The binder covers a patch of maleylacetoacetate isomerase where helices meet neighbouring loops, a surface of small and aliphatic side chains interspersed with histidines and charged residues. The starting design is a 78-residue minibinder. All structures described here, and all gains, losses and neutral effects, are computed estimates rather than measurements.

Target sequence: MASGLVLYSYWRSSAAFRVRIALNLKGLRYETRAVHLVRDGGEQHGAAYVAVNPQELVPTLVDGHVVLPQSMAIIEYLDEKHPQPPLLPADAAGRARVRALSQLIACDIHPIGNLRVLQQIGSQFGADDAQKAEWMRHWVVAGFQALETMLAHSKDTGHFCHGNTPTMADACLVPQVYNARRWKVPLGDYPTILRIDAVCAGLDAFHEATPERQPDAPHSSEPSAFSLSPSGRGLG

Starting binder sequence: MPEEYTMEELKFFVSGVLMHKARKNPDFKALLKKYPDVEKLSDEEFKKAFKEFYNLAKKHKTMSEKSMKILKKHLEAM

A model of the two together, with the target as the first chain:
């Protein structure tokens, strides 16, 4: 059978959002299998999902016999298997730059504020919702200060993070900006980031990947006053 | 998308989106050929290009309703 990519995803997960953007930029159809990170104490912890991904995280991509966690690995796998349109430039320095921008987000911003970390600082250190929000805002600001400088001071920055076509870096950036807005991070100091994010929002590949457009999204937005308890929502 | 763009920010937005969409869509490709450097247009010429861009985006339903409302607001203000 010539089918049928499957993406294990939670609508508001930033890492799943990255992979949805990449799939859409490649023009690849896929089946969404929702993993609700809140319901029943987090479905990612259930035996059925642990068998798919022992990290108990989303996303996981299934492509025939290939079962692949980790959004960066998934995107590069898709780029190698379906090389057109590319998500990395052809030259070594450009590829390294796109990876560095992507990994700043995927390694140094997102993991520090992920749901399981917020749950741990709550349970281990007694952090309340306000303290968890401040934790999240702190690390987003630290990362965005560096990211803004890297983008603003490089001749390789174009309408997108690298040149004038979207790459893996843009697939990482847009979900992080969405997350920053959700946590009410002031973004006025990051005009280059915002400018690129705006261009991306004009593309159907990014629009269709948004959390609100996903099959497991609620029919209306969740209230902003929700608790961040240890059993809480998937924070992207 | 911000609620309000300066004219220069709007030129940048249209330039980036148009270049990308022109890769696969003949209508956007034709528009890019007509206006190959949107960011260098005078404000008056850009108003014409922006109207054409908006109409194609609406025709092809390539953006969210929220984004289209923001663009429409700017078009009406021109």
């Amino acid at each position: 059978m010539a089918s049928g990519l499957v993406l294990y995803s939670y609508w508001r997960s930033s890492a799943a959002f990255r992979v949805r953007i990449a799939l859409n930029l490649k023009g690849l159809r896929y089946e969404t299998r929702a993993v609700h990170l809140v319901r029943d104490g987090g479905e990612q912890h259930g035996a059925a999902y642990v068998a798919v991904n022992p990290q108990e995280l989303v996303p996981t991509l299934v492509d025939g016999h290939v079962v692949l966690p980790q959004s960066m690995a998934i995107i590069e796998y898709l780029d190698e298997k379906h090389p057109q349109p590319p998500l990395l430039p052809a030259d070594a320095a450009g590829r390294a730059r796109v990876r560095a921008l992507s990994q700043l987000i995927a390694c140094d911003i997102h993991p520090i504020g992920n749901l399981r970390v917020l749950q741990q600082i709550g349970s281990q250190f007694g952090a309340d919702d306000a303290q968890k929000a401040e934790w999240m805002r702190h690390w987003v600001v630290a990362g965005f200060q560096a990211l803004e400088t890297m983008l603003a001071h490089s001749k390789d920055t174009g309408h997108f993070c690298h040149g004038n076509t979207p790459t893996m870096a843009d697939a990482c950036l847009v979900p992080q900006v969405y997350n920053a807005r959700r946590w009410k991070v002031p973004l006025g100091d990051y005009p280059t980031i915002l400018r690129i994010d705006a261009v991306c929002a004009g593309l159907d590949a990014f629009h269709e990947a948004t959390p609100e457009r996903q099959p497991d999204a609620p029919h209306s937005s969740e209230p902003s006053a929700f608790s961040l308890s240890p059993s809480g929502r998937g924070l992207g | 998308m911000p609620e309000e763009y300066t004219m220069e920010e709007l030129k940048f937005f249209v330039s980036g989106v148009l270049m990308h969409k022109a890769r696969k869509n003949p209508d956007f490709k034709a528009l890019l050929k007509k206006y190959p450097d949107v960011e260098k247009l005078s404000d008056e010429e850009f108003k014409k290009a922006f109207k054409e861009f908006y109409n194609l985006a609406k025709k092809h339903k390539t953006m969210s309703e929220k984004s289209m409302k923001i663009l429409k607001k700017h078009l009406e203000a021109m």

Each design makes changes to the template, meaning the best binder so far, which is initially the starting sequence.

The combination F12W, F13L, G16A and H20Q, all in the binder's first helix, is predicted to weaken binding. Unlike the phenylalanines they replace, Trp12 misses target Val199 and Leu13 misses target Ala198. Ala16 meets target His159, but Gln20 gives up target Pro166 and Leu203. The binder shifts, engaging its N-terminus while apparently covering the nonpolar surface less well.

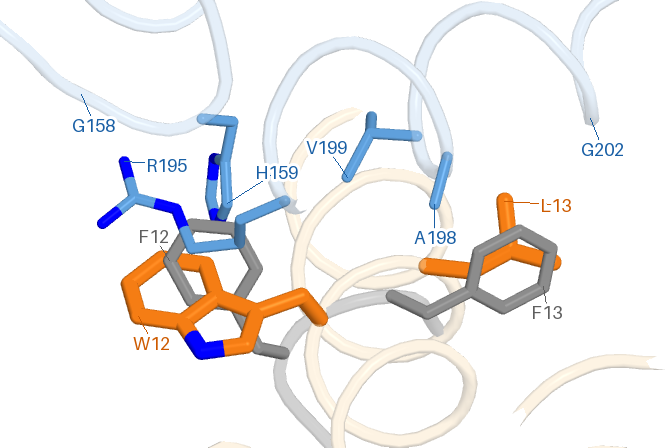
F12W and F13L, with old side chains in gray, new ones in orange and target residues, including His159, Ala198 and Val199, in blue. Each close-up shows one of several predicted models, with close polar atoms joined by dashes; the text counts only contacts that most of the models share.

Together, S15E, R23N, T62Q and S64T are expected to weaken binding. Glu15 retains the hydrogen bond to target His159, and Thr64 still rests on target His207. The shorter Asn23 only grazes target Thr165, and binder Val17 leaves target Gly202, modest losses that do not single out a cause.

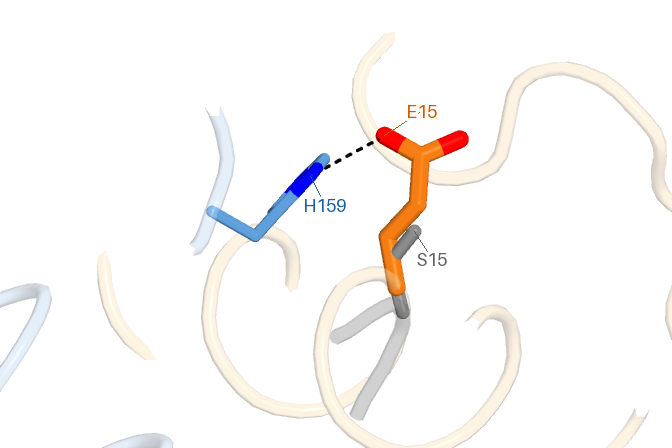
S15E beside target His159.

A large weakening of binding is predicted for F12K, F13H, S15G and T62I. The design cannot be placed reliably on the target. In the template, Phe12 and Phe13 lie over target Val199 and its neighbours while Ser15 hydrogen-bonds to target His159, so the changes plausibly remove both nonpolar and polar support.

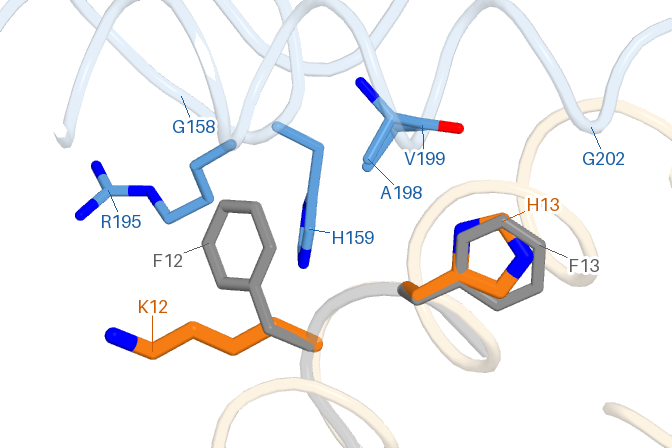
F12K and F13H, superimposed on the template pose, near target His159, Arg195 and Val199.

The changes G16Q, V17I, T62R and M63T are predicted to weaken binding greatly. No dependable bound arrangement emerges. Binder Gly16 sits close to target His159, Phe160 and Val199, where a glutamine may lack room, although the other changes could also contribute.

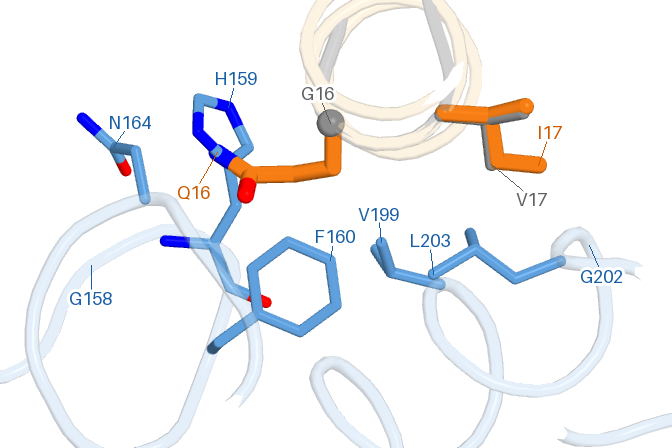
V17I and G16Q, overlaid on the template pose, with target His159, Phe160, Val199 and Leu203.

Introducing H20Y, R23G, M63Q and S67N is predicted to strengthen binding. Tyr20 preserves packing against target Pro166 and Leu203, while Gly23 releases target Thr165. Gln63, in a binder loop, adds a hydrogen bond to the backbone of target Gly202, and Asn67, in the fourth helix, adds one to that of target Ala201. Amide side chains suit exposed backbone, which may explain the gain. This design becomes the template.

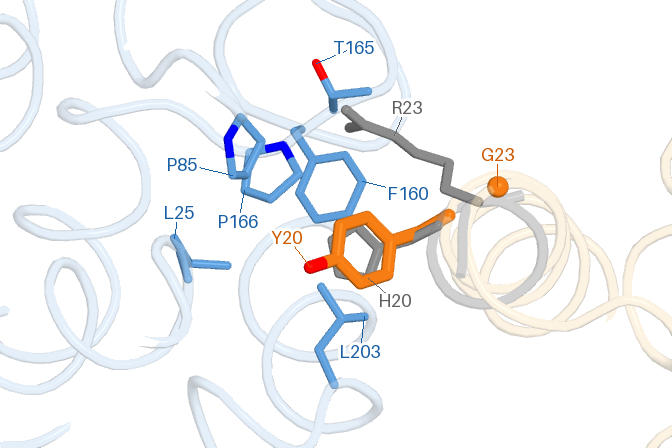
H20Y and R23G near target Thr165, Pro166 and Leu203.

On its own, Q63L weakens predicted binding. Leucine still lies against target Gly202, but its side chain cannot hydrogen-bond to the backbone there. The glutamine amide therefore appears to supply something that packing alone does not.

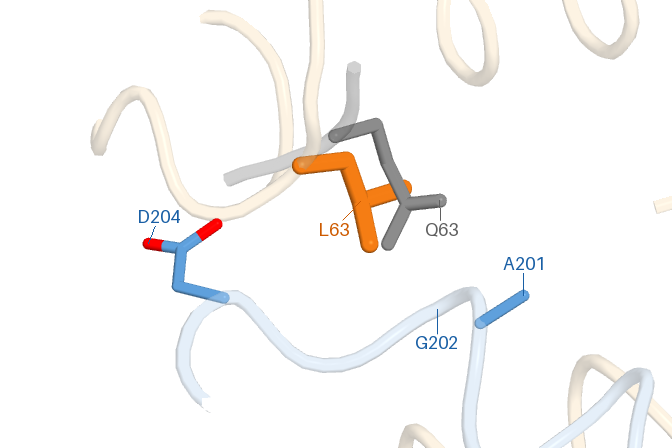
Q63L beside target Ala201, Gly202 and Asp204.

With F12Y, V17T, S64N and N67F, binding is predicted to weaken sharply. Tyr12 keeps the ring's packing and gains a hydrogen bond to the backbone of target Gly158. However, the more polar Thr17 largely withdraws from target Val199 and Gly202, and Phe67 forfeits the bond to target Ala201. These losses may outweigh the new interaction.

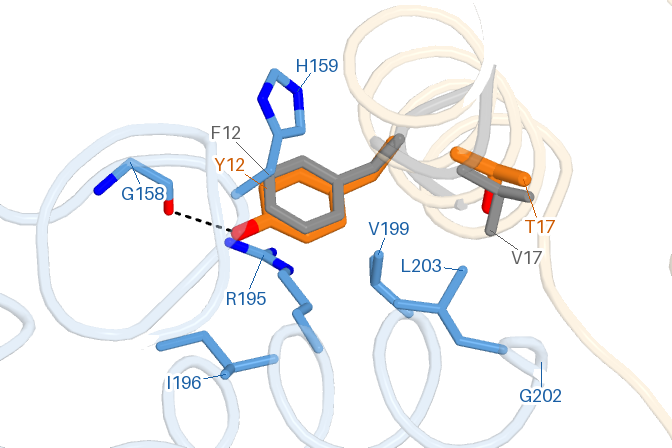
F12Y and V17T with target Gly158, His159, Val199 and Gly202.

The single change F12L is predicted to weaken binding substantially. The model yields no trustworthy placement of the binder. Phe12 spans target His159, Arg195 and Val199, and since leucine is also nonpolar, the size and flat face of the ring probably matter.

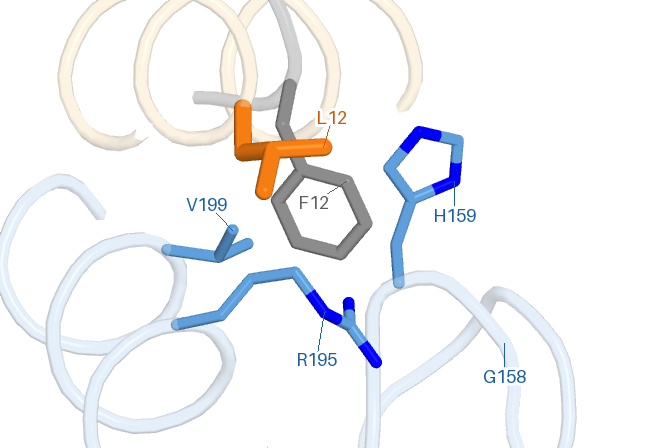
F12L among target His159, Arg195 and Val199.

For S15D, the prediction is much weaker binding. Ser15 both touches and hydrogen-bonds to target His159, whereas the aspartate design has no well-defined bound position. A charge held so near the helix may be hard to accommodate, but there are no reliable contacts to confirm this.

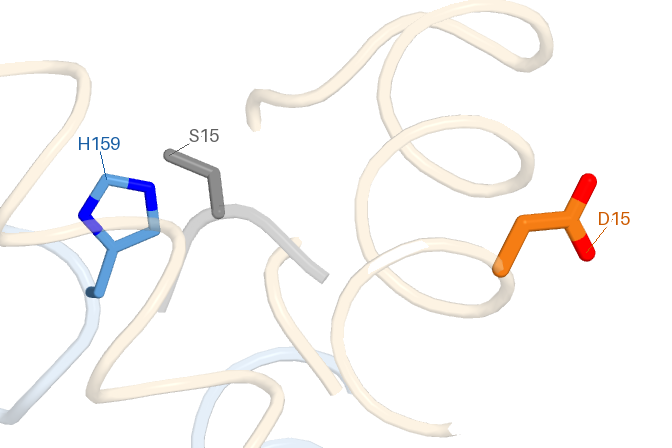
S15D, superimposed on the template pose, beside target His159.

Combining M1F, M19H, Q63A and S64D markedly weakens modelled binding. The binder's first residue moves from target Ala198 to Ala201, and Asp64 gains a backbone hydrogen bond with target His207. Meanwhile, His19 loses methionine's packing against target His159 and Asn164, and the bonds from binder positions 63 and 67 to the target backbone disappear. The loss at position 63 echoes Q63L.

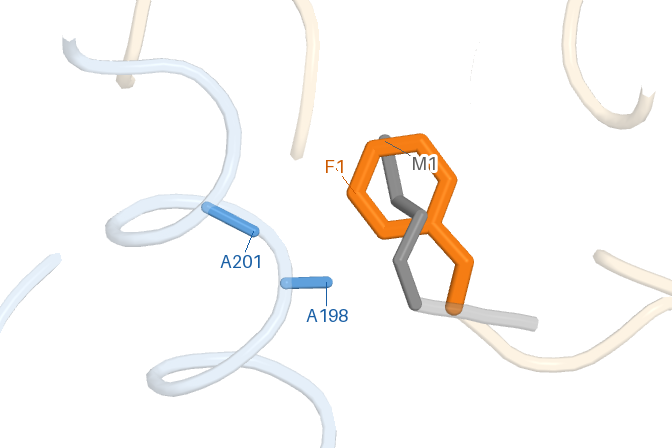
M1F near target Ala198 and Ala201.

The set Y5A, F12Y, Y20M and Q63H is predicted to weaken binding severely. Ala5 no longer reaches target Ala198, and Tyr12 trades target His159 for Ala198 as the binder shifts. Met20 keeps its predecessor's packing and His63 the bond to target Gly202, but binder Phe13 and Val17 both leave target Val199. Displacement of the first helix is a likely cause.

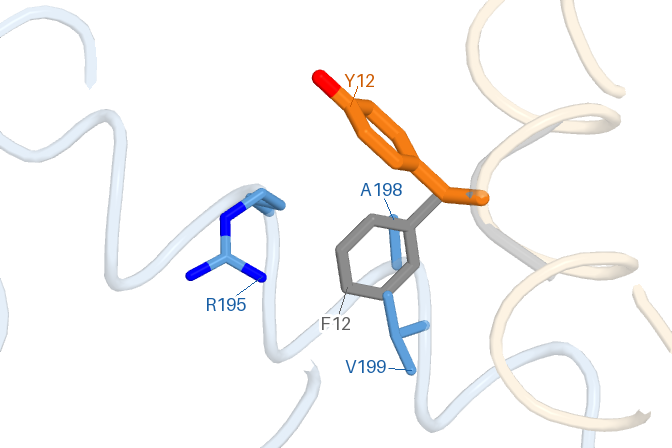
F12Y, with the template laid onto the new pose, near target Arg195, Ala198 and Val199.

Binding is expected to weaken greatly with F12I alone. Isoleucine holds on to target Arg195 but not His159 or Val199, and binder Val17 also loses target Val199. As with leucine, a branched aliphatic group seems unable to fill the space the phenyl ring covers.

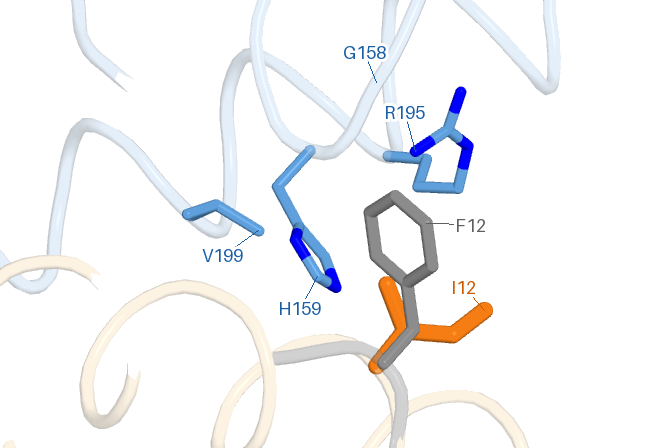
F12I among target His159, Arg195 and Val199.

The single change K21Y is predicted to strengthen binding. In the template, Lys21 of the first helix forms a salt bridge with target Asp204. Tyrosine instead lies against target Leu203 and Asp204 and hydrogen-bonds to both the side chain and backbone of the aspartate, while binder Thr62 gains a backbone hydrogen bond with target His207. Ring packing combined with polar bonding apparently more than repays the lost charge pair. This design becomes the template.

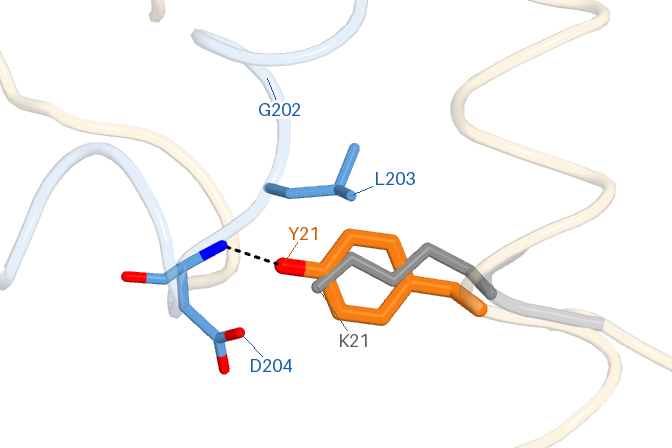
K21Y beside target Gly202, Leu203 and Asp204.

Making F12M, F13Y, V17L and M19Q together is predicted to weaken binding considerably. Met12 and Leu17 lose target Val199, Tyr13 loses target Gly202, and Gln19 only brushes target His159 and Asn164. Binder Tyr20, Tyr21 and Lys24 form new polar interactions with target Gly202 or Asp204, but these seem insufficient to replace the packing.

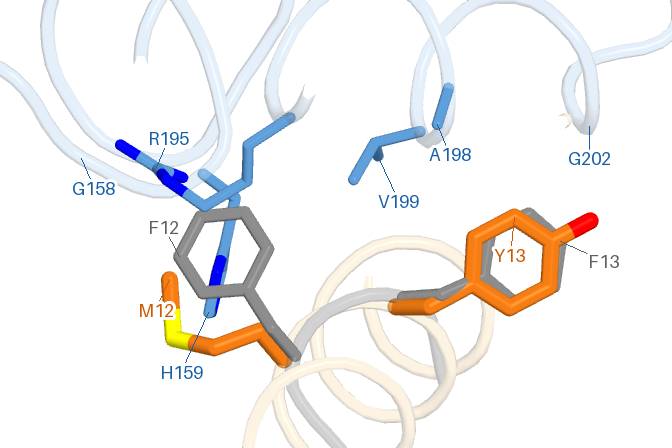
F13Y and F12M with target His159, Ala198, Val199 and Gly202.

With M68L, predicted binding is essentially unchanged. Neither methionine nor leucine at this fourth-helix position makes lasting contact with the target, consistent with a conservative exchange outside the interface. The template keeps Met68.

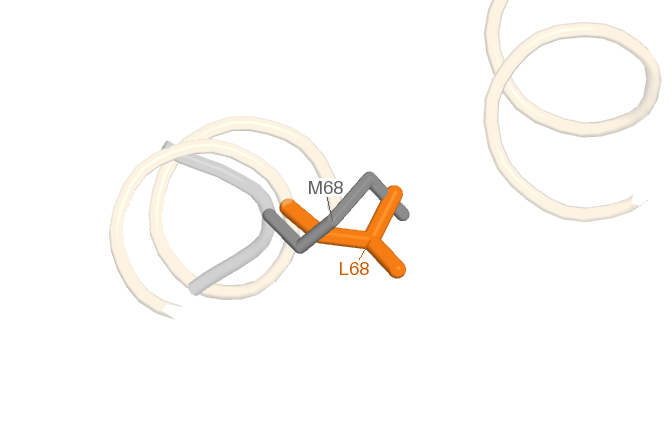
M68L, with no target residue close enough to draw.

The change N55D is predicted to leave binding about the same. It adds a negative charge to the binder's third helix, at a position that engages the target neither before nor after, and it is not carried forward.

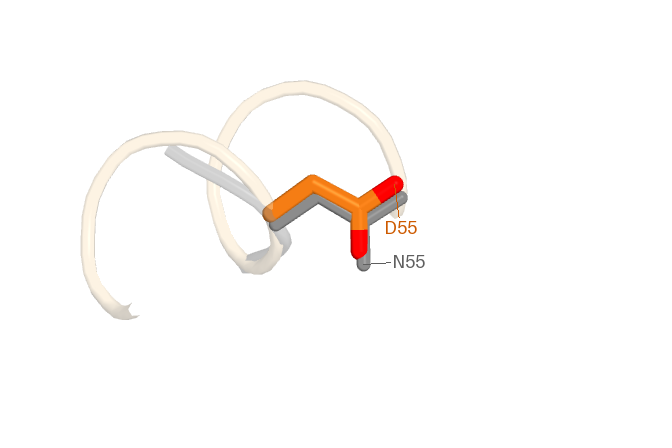
N55D, with no target residue within drawing range.

No appreciable effect on binding is predicted for M7I. Although position 7 belongs to the binder's first helix, neither side chain there settles against the target. Met7 stays in the template.

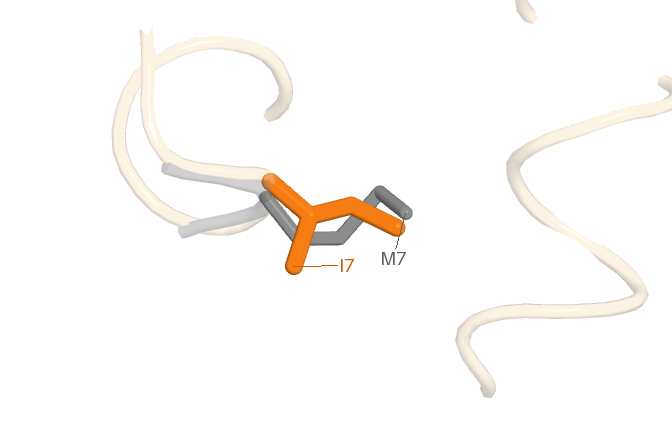
M7I, with no target residue near enough to appear.

The combination S15Q, M19Q, Y20R and T62N is predicted to weaken binding greatly. Its position on the target is uncertain. In the template, Tyr20 rests on the nonpolar target residues Leu25, Pro166 and Leu203, probably a poor setting for arginine. Ser15 and Met19, which both meet target His159, are replaced as well, so the cause cannot be isolated.

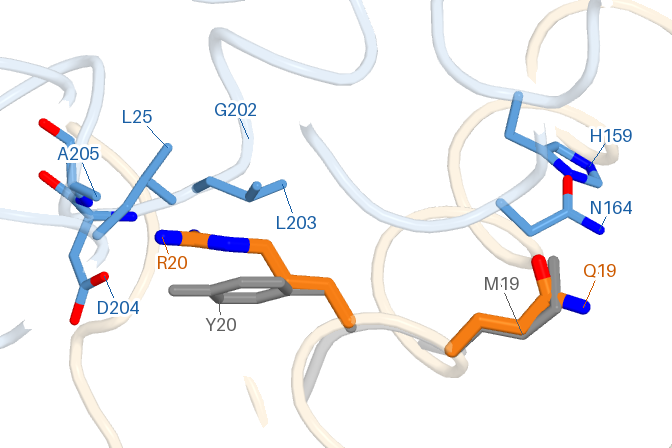
Y20R and M19Q, overlaid on the template pose, near target Leu25, His159, Asn164 and Leu203.

The best design overall carries H20Y, K21Y, R23G, M63Q and S67N. It is predicted to bind far more strongly than the starting binder, and its interface is modelled with confidence.

Final binder sequence: MPEEYTMEELKFFVSGVLMYYAGKNPDFKALLKKYPDVEKLSDEEFKKAFKEFYNLAKKHKTQSEKNMKILKKHLEAM

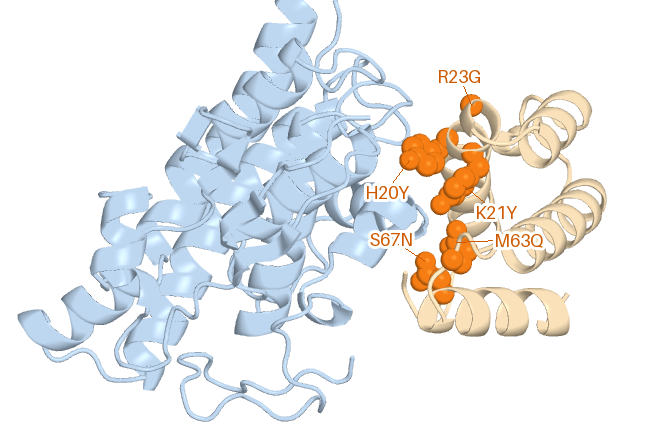
The whole final complex, with the target in pale blue, the binder in pale orange and side chains that differ from the start as orange spheres.

Against this target, the predictions favor a helix that lays closely fitting nonpolar side chains over target Val199 and its neighbours. The clearest preference is for phenylalanine at binder position 12, spanning target His159, Arg195 and Val199. Binder Phe13, Val17 and Met19 extend this packing, and Gly16 lies close to the surface, though these were changed only in combinations. Beside target His159, which also hydrogen-bonds to binder Glu39, the small, neutral Ser15 is preferred. Further along the helix, Tyr20 covers target Leu25, Pro166 and Leu203, and Tyr21 offers target Asp204 both a ring and hydrogen bonds.

Outside that helix, the predictions favor amides that reach the target backbone, with Gln63 at target Gly202 and, on less direct evidence, Asn67 at target Ala201. Binder Thr62 and Ser64 complete the interface at target His207. The changes to avoid are aliphatic replacements for Phe12, aspartate at position 15, loss of the hydrogen bond at position 63, and combinations that make the helix's nonpolar face more polar or pull it off target Val199. The changes tried outside the interface, at binder positions 7, 55 and 68, bring no predicted benefit.